# A nanobody against a putative pre-16S rRNA nuclease

The target is a putative pre-16S rRNA nuclease from an unclassified Candidatus Gracilibacteria, and the sequence used here may be one domain of it. The site combines a beta strand, neighboring helices and a loop between them.

Target sequence: MYLGIDLGDKRCGVAVYVQGIVLPKAIILRPKLVSELRKLVKEYSVEELVVGLPYDLYGKKLRQLDKTKVFIEKLKNIFPDKKIVGIDERFTSFEADNILDTIGIKDKQGQKDDISAALILESYINKKKNTL

Starting nanobody: QLQLVESGGGLVQPGGSLRLSCEASGSPSVNFGTAWYRQAPGKQRELVAWISSTGSIDYADSVKGRFTISRDNAKNTVYLQMNSLRPEDTAIYYCAAAVRARGRTGLHWGKGTPVTVSS

Modelled complex:
């Protein structure tokens, strides 16, 4: 079982992988993220947590990247028996915009967070399948 | 395959109410959420309401305050409660799921359910 995280300063997206399906699960306020993750990891028997790493399109380190790496180290302490993985998320934001355009949503800001965690998690799962 | 079946359409007087249902079966690789669209005769299909898989909601301005979208995950069903109906709400109403299958994202459509608001 896998859990994907789109870490933001205020709002965090969370998705789970269950029985071959990536399911967007929650938008969680940042101060409540760890407590909600404990519940979800238990509920879904999560073995791996996947966190998006924010780079710009040219691979340059964004300021948010350092905060995300600190959070990943925090997760390793909180879940010492779980695998914690960072994965490059450079193109998921553009893909989320395209999905919202297809639906016809004009006010994308809150809706984009819903999708990004699922795209991060799907990207990791597809990459893992291709490394056999 | 994902299948969507709408129900609950019909004839109603102005000011009346209807509840549309969209029942889903099947399992896409990713399901981002469900929308209701409508298409009146001679007009383009328009987004009416959206509910994401996490519960985020958006409405067209023309229906805000009158329509409510909701989801029952146990029944795999999305509802559109339509109150204070007007003649201009007359249309075929379609549900659609925003899904990812075979690496592509798109809308998977139901067959539609007609709604007529008339005296």
């Amino acid at each position: 079982m896998y859990l994907g995280i789109d870490l933001g300063d205020k709002r965090c997206g969370v998705a789970v992988y269950v029985q071959g399906i990536v399911l967007p699960k929650a938008i969680i306020l940042r101060p409540k993220l760890v407590s909600e993750l404990r519940k979800l990891v238990k509920e879904y028997s999560v073995e791996e947590l996947v966190v998006g790493l924010p780079y710009d399109l040219y691979g340059k380190k964004l300021r948010q990247l350092d905060k995300t790496k600190v959070f990943i180290e925090k997760l390793k302490n909180i879940f010492p028996d779980k695998k914690i993985v960072g994965i490059d998320e450079r193109f998921t934001s553009f893909e989320a915009d395209n999905i919202l355009d297809t639906i016809g949503i004009k006010d994308k800001q809150g809706q984009k967070d819903d999708i990004s965690a699922a795209l991060i998690l799907e990207s990791y799962i597809n990459k893992k399948k291709n490394t056999l | 395959q994902l299948q969507l079946v709408e129900s609950g359409g019909g004839l109603v007087q102005p000011g009346g109410s209807l509840r549309l249902s969209c029942e889903a079966s099947g399992s896409p690789s990713v399901n981002f959420g469900t929308a209701w669209y409508r298409q009146a005769p001679g007009k383009q299909r328009e987004l009416v309401a959206w509910i994401s898989s996490t519960g985020s909601i958006d409405y067209a301005d023309s229906v805000k305050g009158r329509f409510t979208i909701s989801r029952d995950n146990a029944k795999n069903t999305v509802y559109l409660q339509m109150n204070s109906l007007r003649p201009e709400d007359t249309a075929i109403y379609y549900c659609a799921a925003a899904v990812r299958a075979r690496g592509r994202t798109g809308l998977h459509w139901g067959k539609g359910t007609p709604v007529t608001v008339s005296s």

Each step mutates the parent, meaning the best design so far. All structures and effects are computed rather than measured, and each outcome rests on how a predictive model rates the interface. Numbering runs sequentially along each chain and follows no antibody scheme.

## CDR3 and the acidic side chains

Step 1 is Arg100Asn. The binder's Arg100 forms salt bridges with the target's Glu95 and Glu122. The variant ranks about the same, so the parent stays. Asn100 only grazes those glutamates, which suggests that the bridges add little net benefit, perhaps because water competes for the charges.

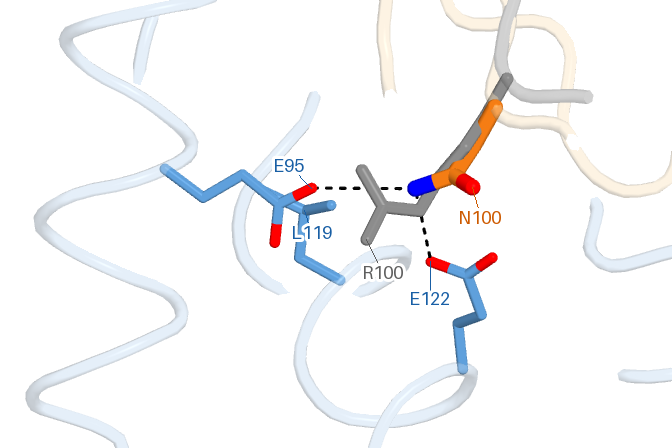
Arg100Asn, with the old side chain gray, the new one orange, and target residues Glu95, Leu119 and Glu122 blue. The close-ups each come from a single predicted structure, whose polar contacts are dashed; the text goes by what most predictions agree on, which may be fewer bonds.

## Around the three binding loops

Step 2 pairs Asn31Gln with Ser56Tyr. Asn31 brushes the target's Val22 and Pro24, and Ser56 brushes its Gln111 and Asp114. The pair is predicted to impair binding severely. No reliable complex emerges; the bulky tyrosine may crowd the interface, but either mutation could be responsible.

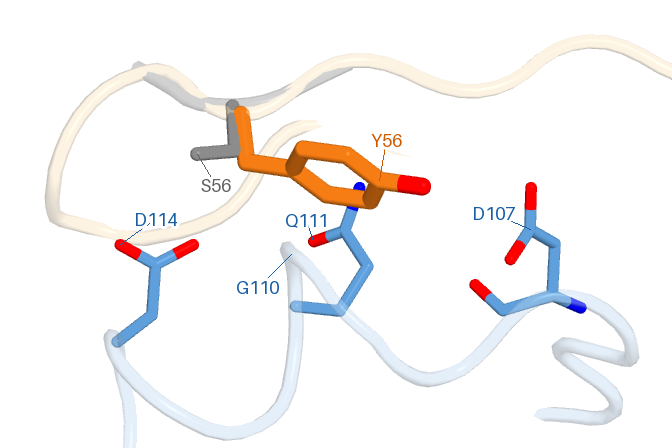
Ser56Tyr laid onto the parent's pose, near target Asp107, Gly110, Gln111 and Asp114.

Step 3 combines Trp50Asn and Thr105Leu. Trp50 lies against the target's Ile103 and Ile105 and hydrogen-bonds to its Gln111, while Thr105 rests on target Ile99. By the model, this variant is far less likely to bind, and its placement is uncertain. Removing a broad ring from a hydrophobic patch is a plausible cause, though the leucine may contribute.

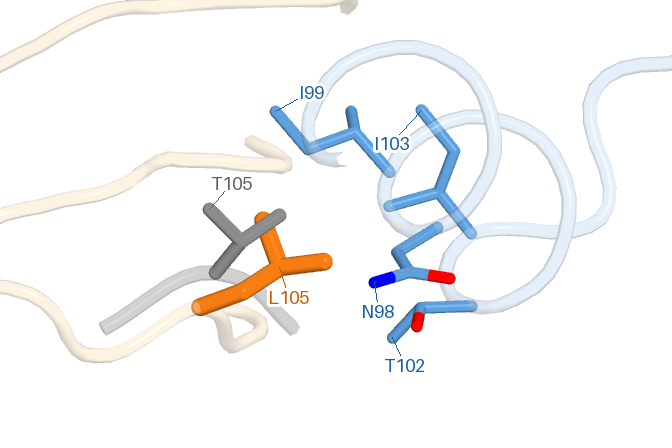
Thr105Leu beside target Asn98, Ile99, Thr102 and Ile103.

Step 4 is Pro28Phe, at a CDR1 proline that just reaches the target's Ile21. It ranks far worse, and the model cannot place the nanobody with confidence. With so little contact to lose, the proline probably matters because its ring restricts the backbone and shapes the loop.

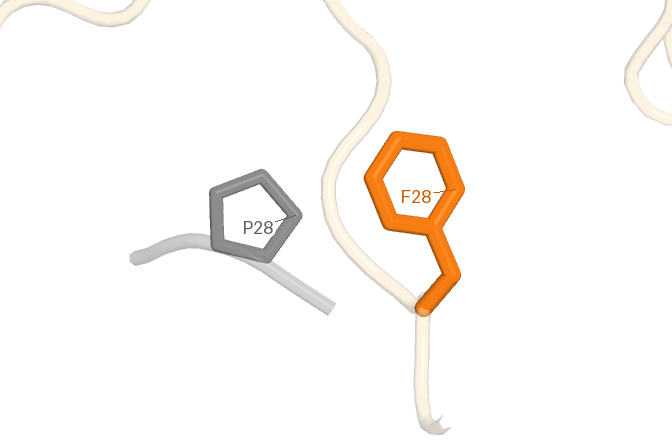
Pro28Phe laid onto the parent's pose, with no target residue close enough to draw.

Step 5 makes Asp58Asn and Thr105Ser. Asp58 skims the target's Ile105 and Gln111, and Thr105 contacts its Ile99. The combination is expected to hurt. The nanobody docks differently, with Ser105 over at target Leu23, Pro24 and Lys25, and Asn58 lacking a stable partner. That rearrangement leaves the cause unclear, and the starting design remains the parent.

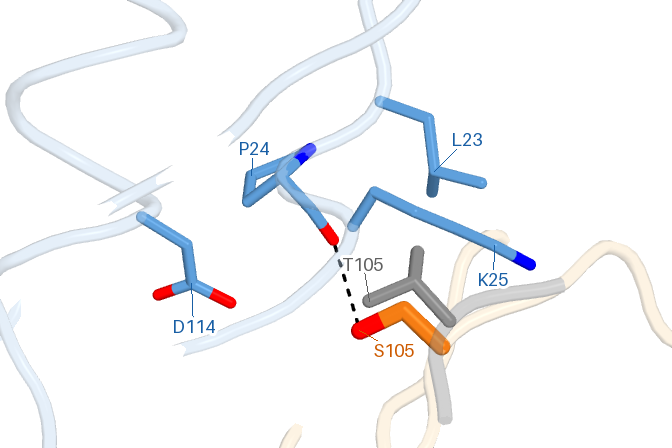
Thr105Ser near target Leu23, Pro24, Lys25 and Asp114, with the parent laid onto the new pose.

## CDR1 along the target's strand

Step 6 is Asn31Phe, replacing the asparagine that lightly touches target Val22 and Pro24. It is predicted to improve binding and becomes the parent. Phe31 makes a backbone-to-backbone hydrogen bond with target Val22 and packs against target Leu23. Covering that leucine while pairing with the strand apparently outweighs what CDR2 gives up: Ser52's bond to target Asp114 and Ser53's packing against target Pro24.

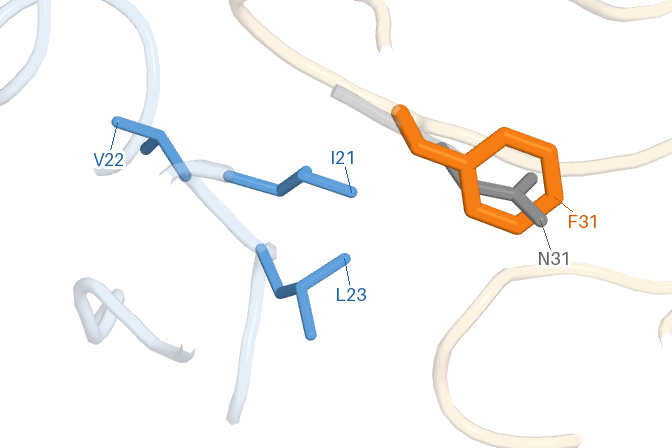
Asn31Phe beside target Ile21, Val22 and Leu23.

Step 7 tries Ser29Asp. Ser29 bonds through its backbone to the target's Val22 and sits against its Glu122. The computed effect is neutral, and the serine stays. Asp29 keeps the backbone bond, which may explain why it is tolerated despite bringing a negative charge close to that glutamate.

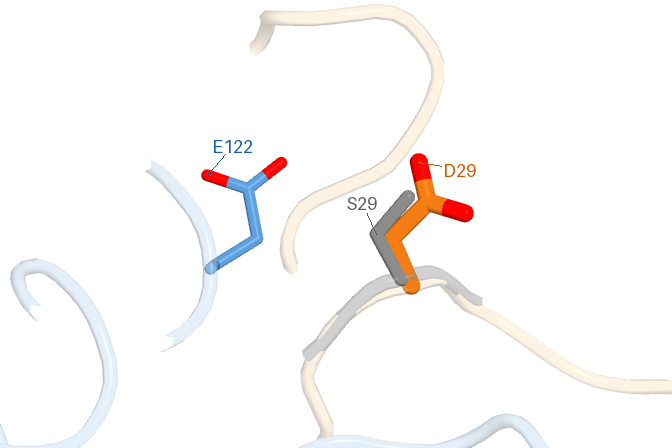
Ser29Asp beside target Glu122.

Step 8 is Pro28Arg, where the proline now grazes target Gly20 and Ile21. This is computed to be strongly unfavorable. The binding pose changes, and Arg28 finds no lasting contact. Two very different replacements have now fared badly, which supports a structural role for the proline.

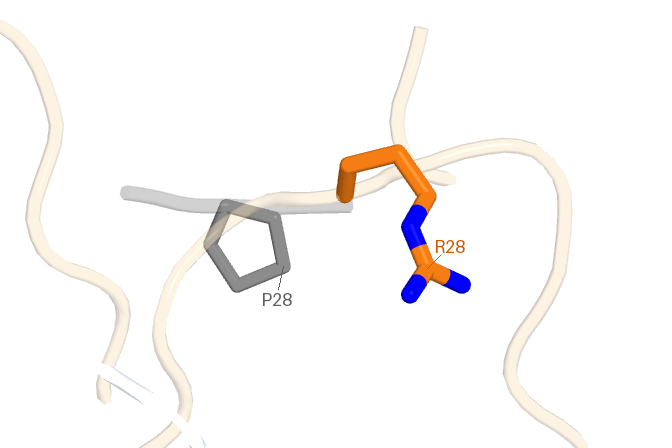
Pro28Arg with the parent laid onto the new pose and no target residue close enough to draw.

## CDR2, CDR3 and the isoleucine patch

Step 9 combines Asp58Ile and Thr105Ser. Asp58 barely reaches the target's Ile105, while the binder's Thr105 hydrogen-bonds to target Glu95 and packs against it and Ile99. The variant ranks better, and both mutations carry forward. Ile58 now rests on target Ile105 and Ser105 keeps the Ile99 contact, although framework Leu47 leaves target Gly104. Replacing a charge with a hydrophobic side chain beside an isoleucine is a reasonable explanation, but neither mutation is tested alone.

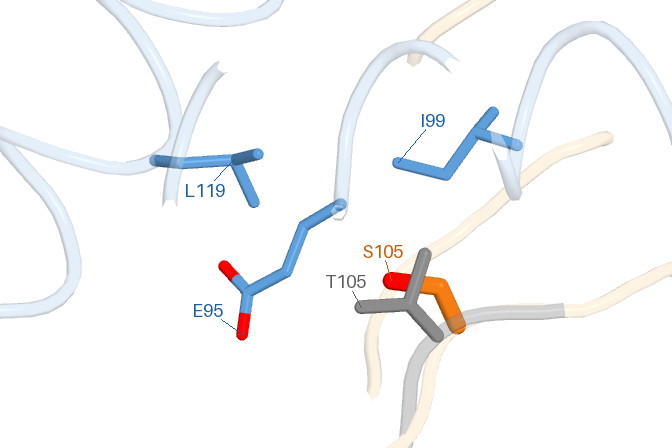
Thr105Ser beside target Glu95, Ile99 and Leu119.

Step 10 is Ala101Ile, at a CDR3 position with no consistent target contact. Predicted binding is essentially unchanged, so the alanine is kept. The binder's Arg100 picks up a contact with target Leu119, but Ile101 finds no steady partner, so its extra bulk probably has nothing to cover.

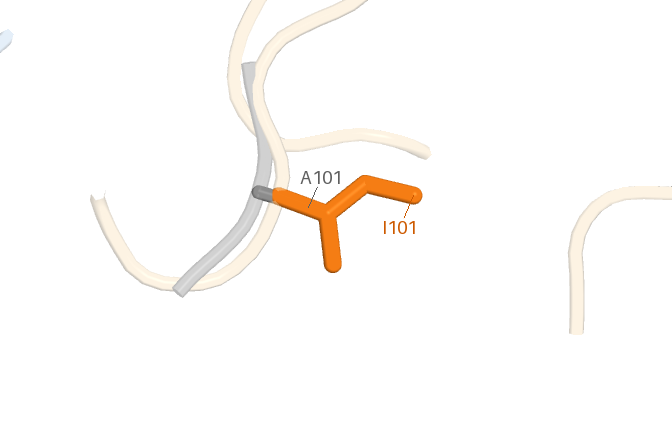
Ala101Ile, with no target residue close enough to draw.

## The strand from CDR1 to CDR2

Step 11 introduces Ser27Tyr and Ser29Phe. Ser27 lies against target Ile21, and Ser29 pairs with the target's Val22 backbone and touches its Glu122. Together they are expected to hurt greatly, and no dependable pose results. This stretch of CDR1 may lack room for one or both rings.

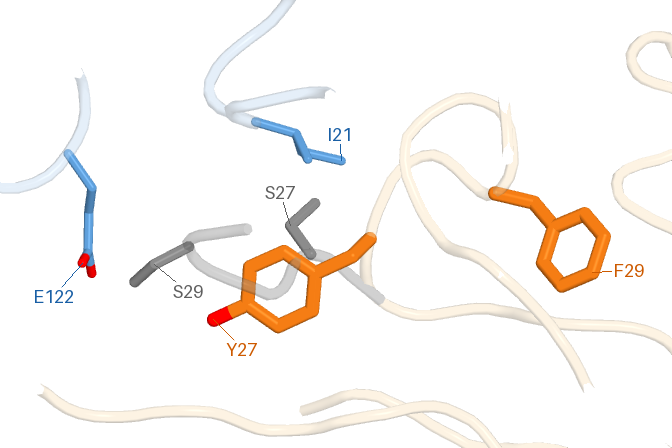
Ser27Tyr and Ser29Phe laid onto the parent's pose, near target Ile21 and Glu122.

Step 12 makes Phe31Leu and Ser105Met. Phe31 engages the target's Val22 and Leu23, and Ser105 its Ile99. The variant ranks far worse. Both new residues keep those contacts, so the direct interactions do not explain the drop. Neighbors do rearrange: the binder's Ser53 trades its hydrogen bond to the target's Pro24 backbone for simple packing, and Ser29 parts from target Glu122.

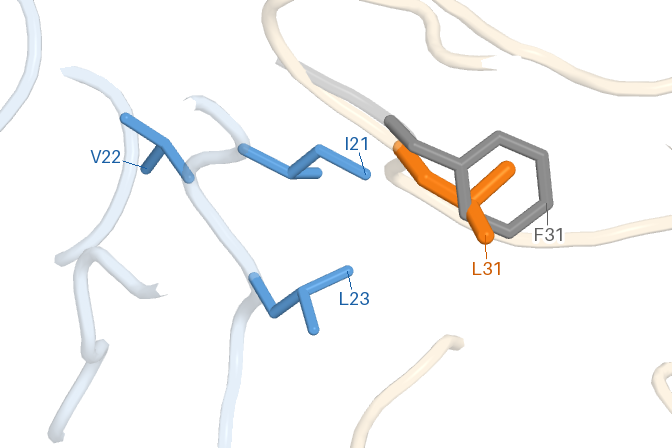
Phe31Leu beside target Ile21, Val22 and Leu23.

Step 13 is Thr54Ser, at a CDR2 threonine lying against target Pro24 and Lys25. It is computed to be favorable and becomes the parent. Ser54 stays against Lys25 and hydrogen-bonds to target Asp114, while the binder's Ser27 and Phe32 release target Ile21 and Pro24, respectively. Threonine makes the Asp114 bond in the starting design, so dropping its methyl group may let the hydroxyl reach that partner again.

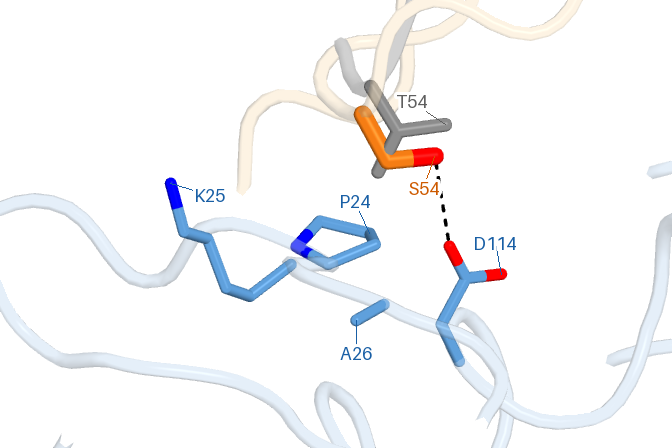
Thr54Ser among target Pro24, Lys25, Ala26 and Asp114.

Step 14, Phe31Asn, restores the starting residue where phenylalanine meets target Val22 and Leu23. The model finds this variant much less likely to bind. Asn31 has no stable contact, the pose shifts, and the binder's Ser53 loses its bond to target Pro24. The phenylalanine seems to help hold both CDR1 and CDR2 against the strand.

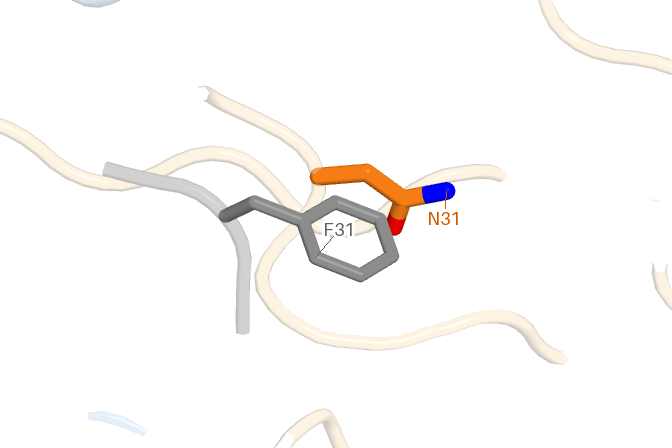
Phe31Asn with the parent laid onto the new pose and no target residue close enough to draw.

## Hydrophobic contacts across the site

Step 15 pairs Phe31Leu with Leu107Tyr. Phe31 sits at the target's Val22 and Leu23, and Leu107 against its Thr102. The pair is predicted to impair binding. Leu31 again keeps the strand contacts, and Tyr107 packs against target Ile103 and bonds to its backbone. However, CDR2 loses contacts with target Pro24 and Gln111, which may account for the decline. Both Leu31 variants rank lower, but each carries a second mutation.

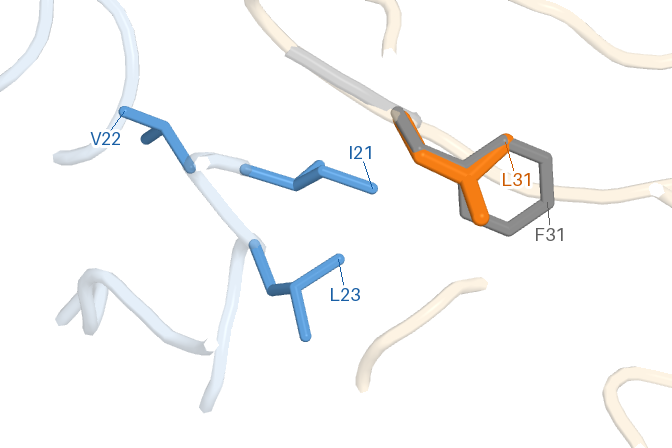
Phe31Leu next to target Ile21, Val22 and Leu23.

Step 16 is Trp50Ile, where the tryptophan spans target Ile103 and Ile105. It ranks worse. Ile50 reaches only Ile103, and the binder's Ser56 and Ile58 both lose touch with target Gln111. Being hydrophobic is apparently not enough here without the ring's breadth.

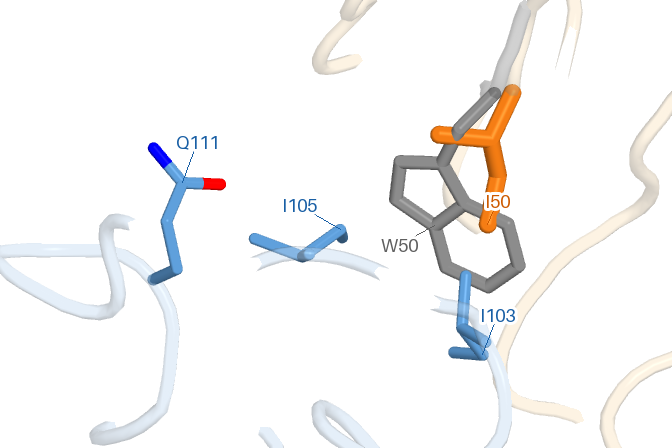
Trp50Ile beside target Ile103, Ile105 and Gln111.

Step 17 is Val30Asp, at a valine nestled against the target's Val22 and Glu122. It is computed to be highly unfavorable. Asp30 hydrogen-bonds to the Val22 backbone, but the binder's Ser29 and Phe31 lose their own backbone bonds to it, and Phe32 leaves target Ile115. The carboxylate probably disrupts the strand pairing while also being repelled by Glu122.

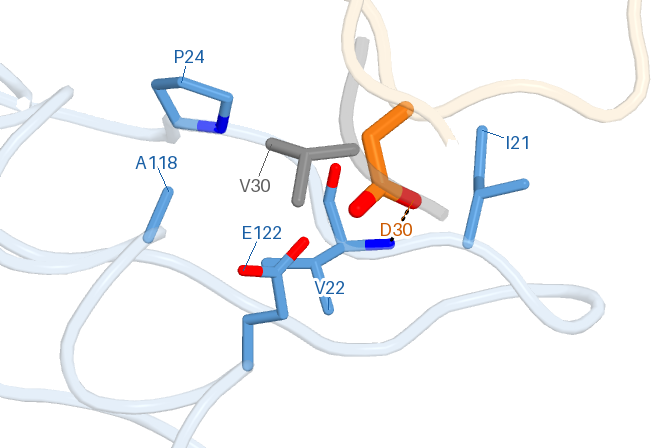
Val30Asp among target Ile21, Val22, Pro24, Ala118 and Glu122.

## The whole interface

The best design is the one from step 13, carrying Asn31Phe, Thr54Ser, Asp58Ile and Thr105Ser. It ranks far better than the start, and its interface is predicted with confidence.

Final nanobody: QLQLVESGGGLVQPGGSLRLSCEASGSPSVFFGTAWYRQAPGKQRELVAWISSSGSIIYADSVKGRFTISRDNAKNTVYLQMNSLRPEDTAIYYCAAAVRARGRSGLHWGKGTPVTVSS

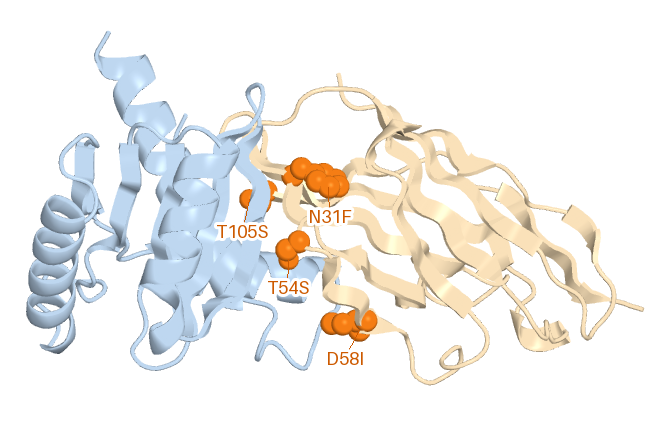
The final complex, with the target pale blue, the binder pale orange and side chains that differ from the start as orange spheres.

Along the target's strand, the predictions favor backbone bonds from binder positions 29 and 31 to Val22. Around those bonds they favor proline at 28, a nonpolar valine at 30, and phenylalanine at 31 to cover target Leu23.

Over the target's helices and loop, they favor hydrophobic coverage, especially the broad Trp50 ring across target Ile103 and Ile105, with Ile58 alongside. The binder's Phe32 contacts target Ile99, Ile115 and Leu119, though it is never varied. Small polar residues suit the rest of CDR2, where serines 53, 54 and 56 hydrogen-bond to the target's Pro24 backbone, Asp114 and Gln111. The binder's Arg100 salt bridges appear dispensable.

The predictions disfavor replacing the binder's Pro28, putting aspartate at 30 or asparagine at 31, and shrinking Trp50. Bulkier residues at 27, 29, 56 and 105 also look risky, although that evidence comes only from paired mutations.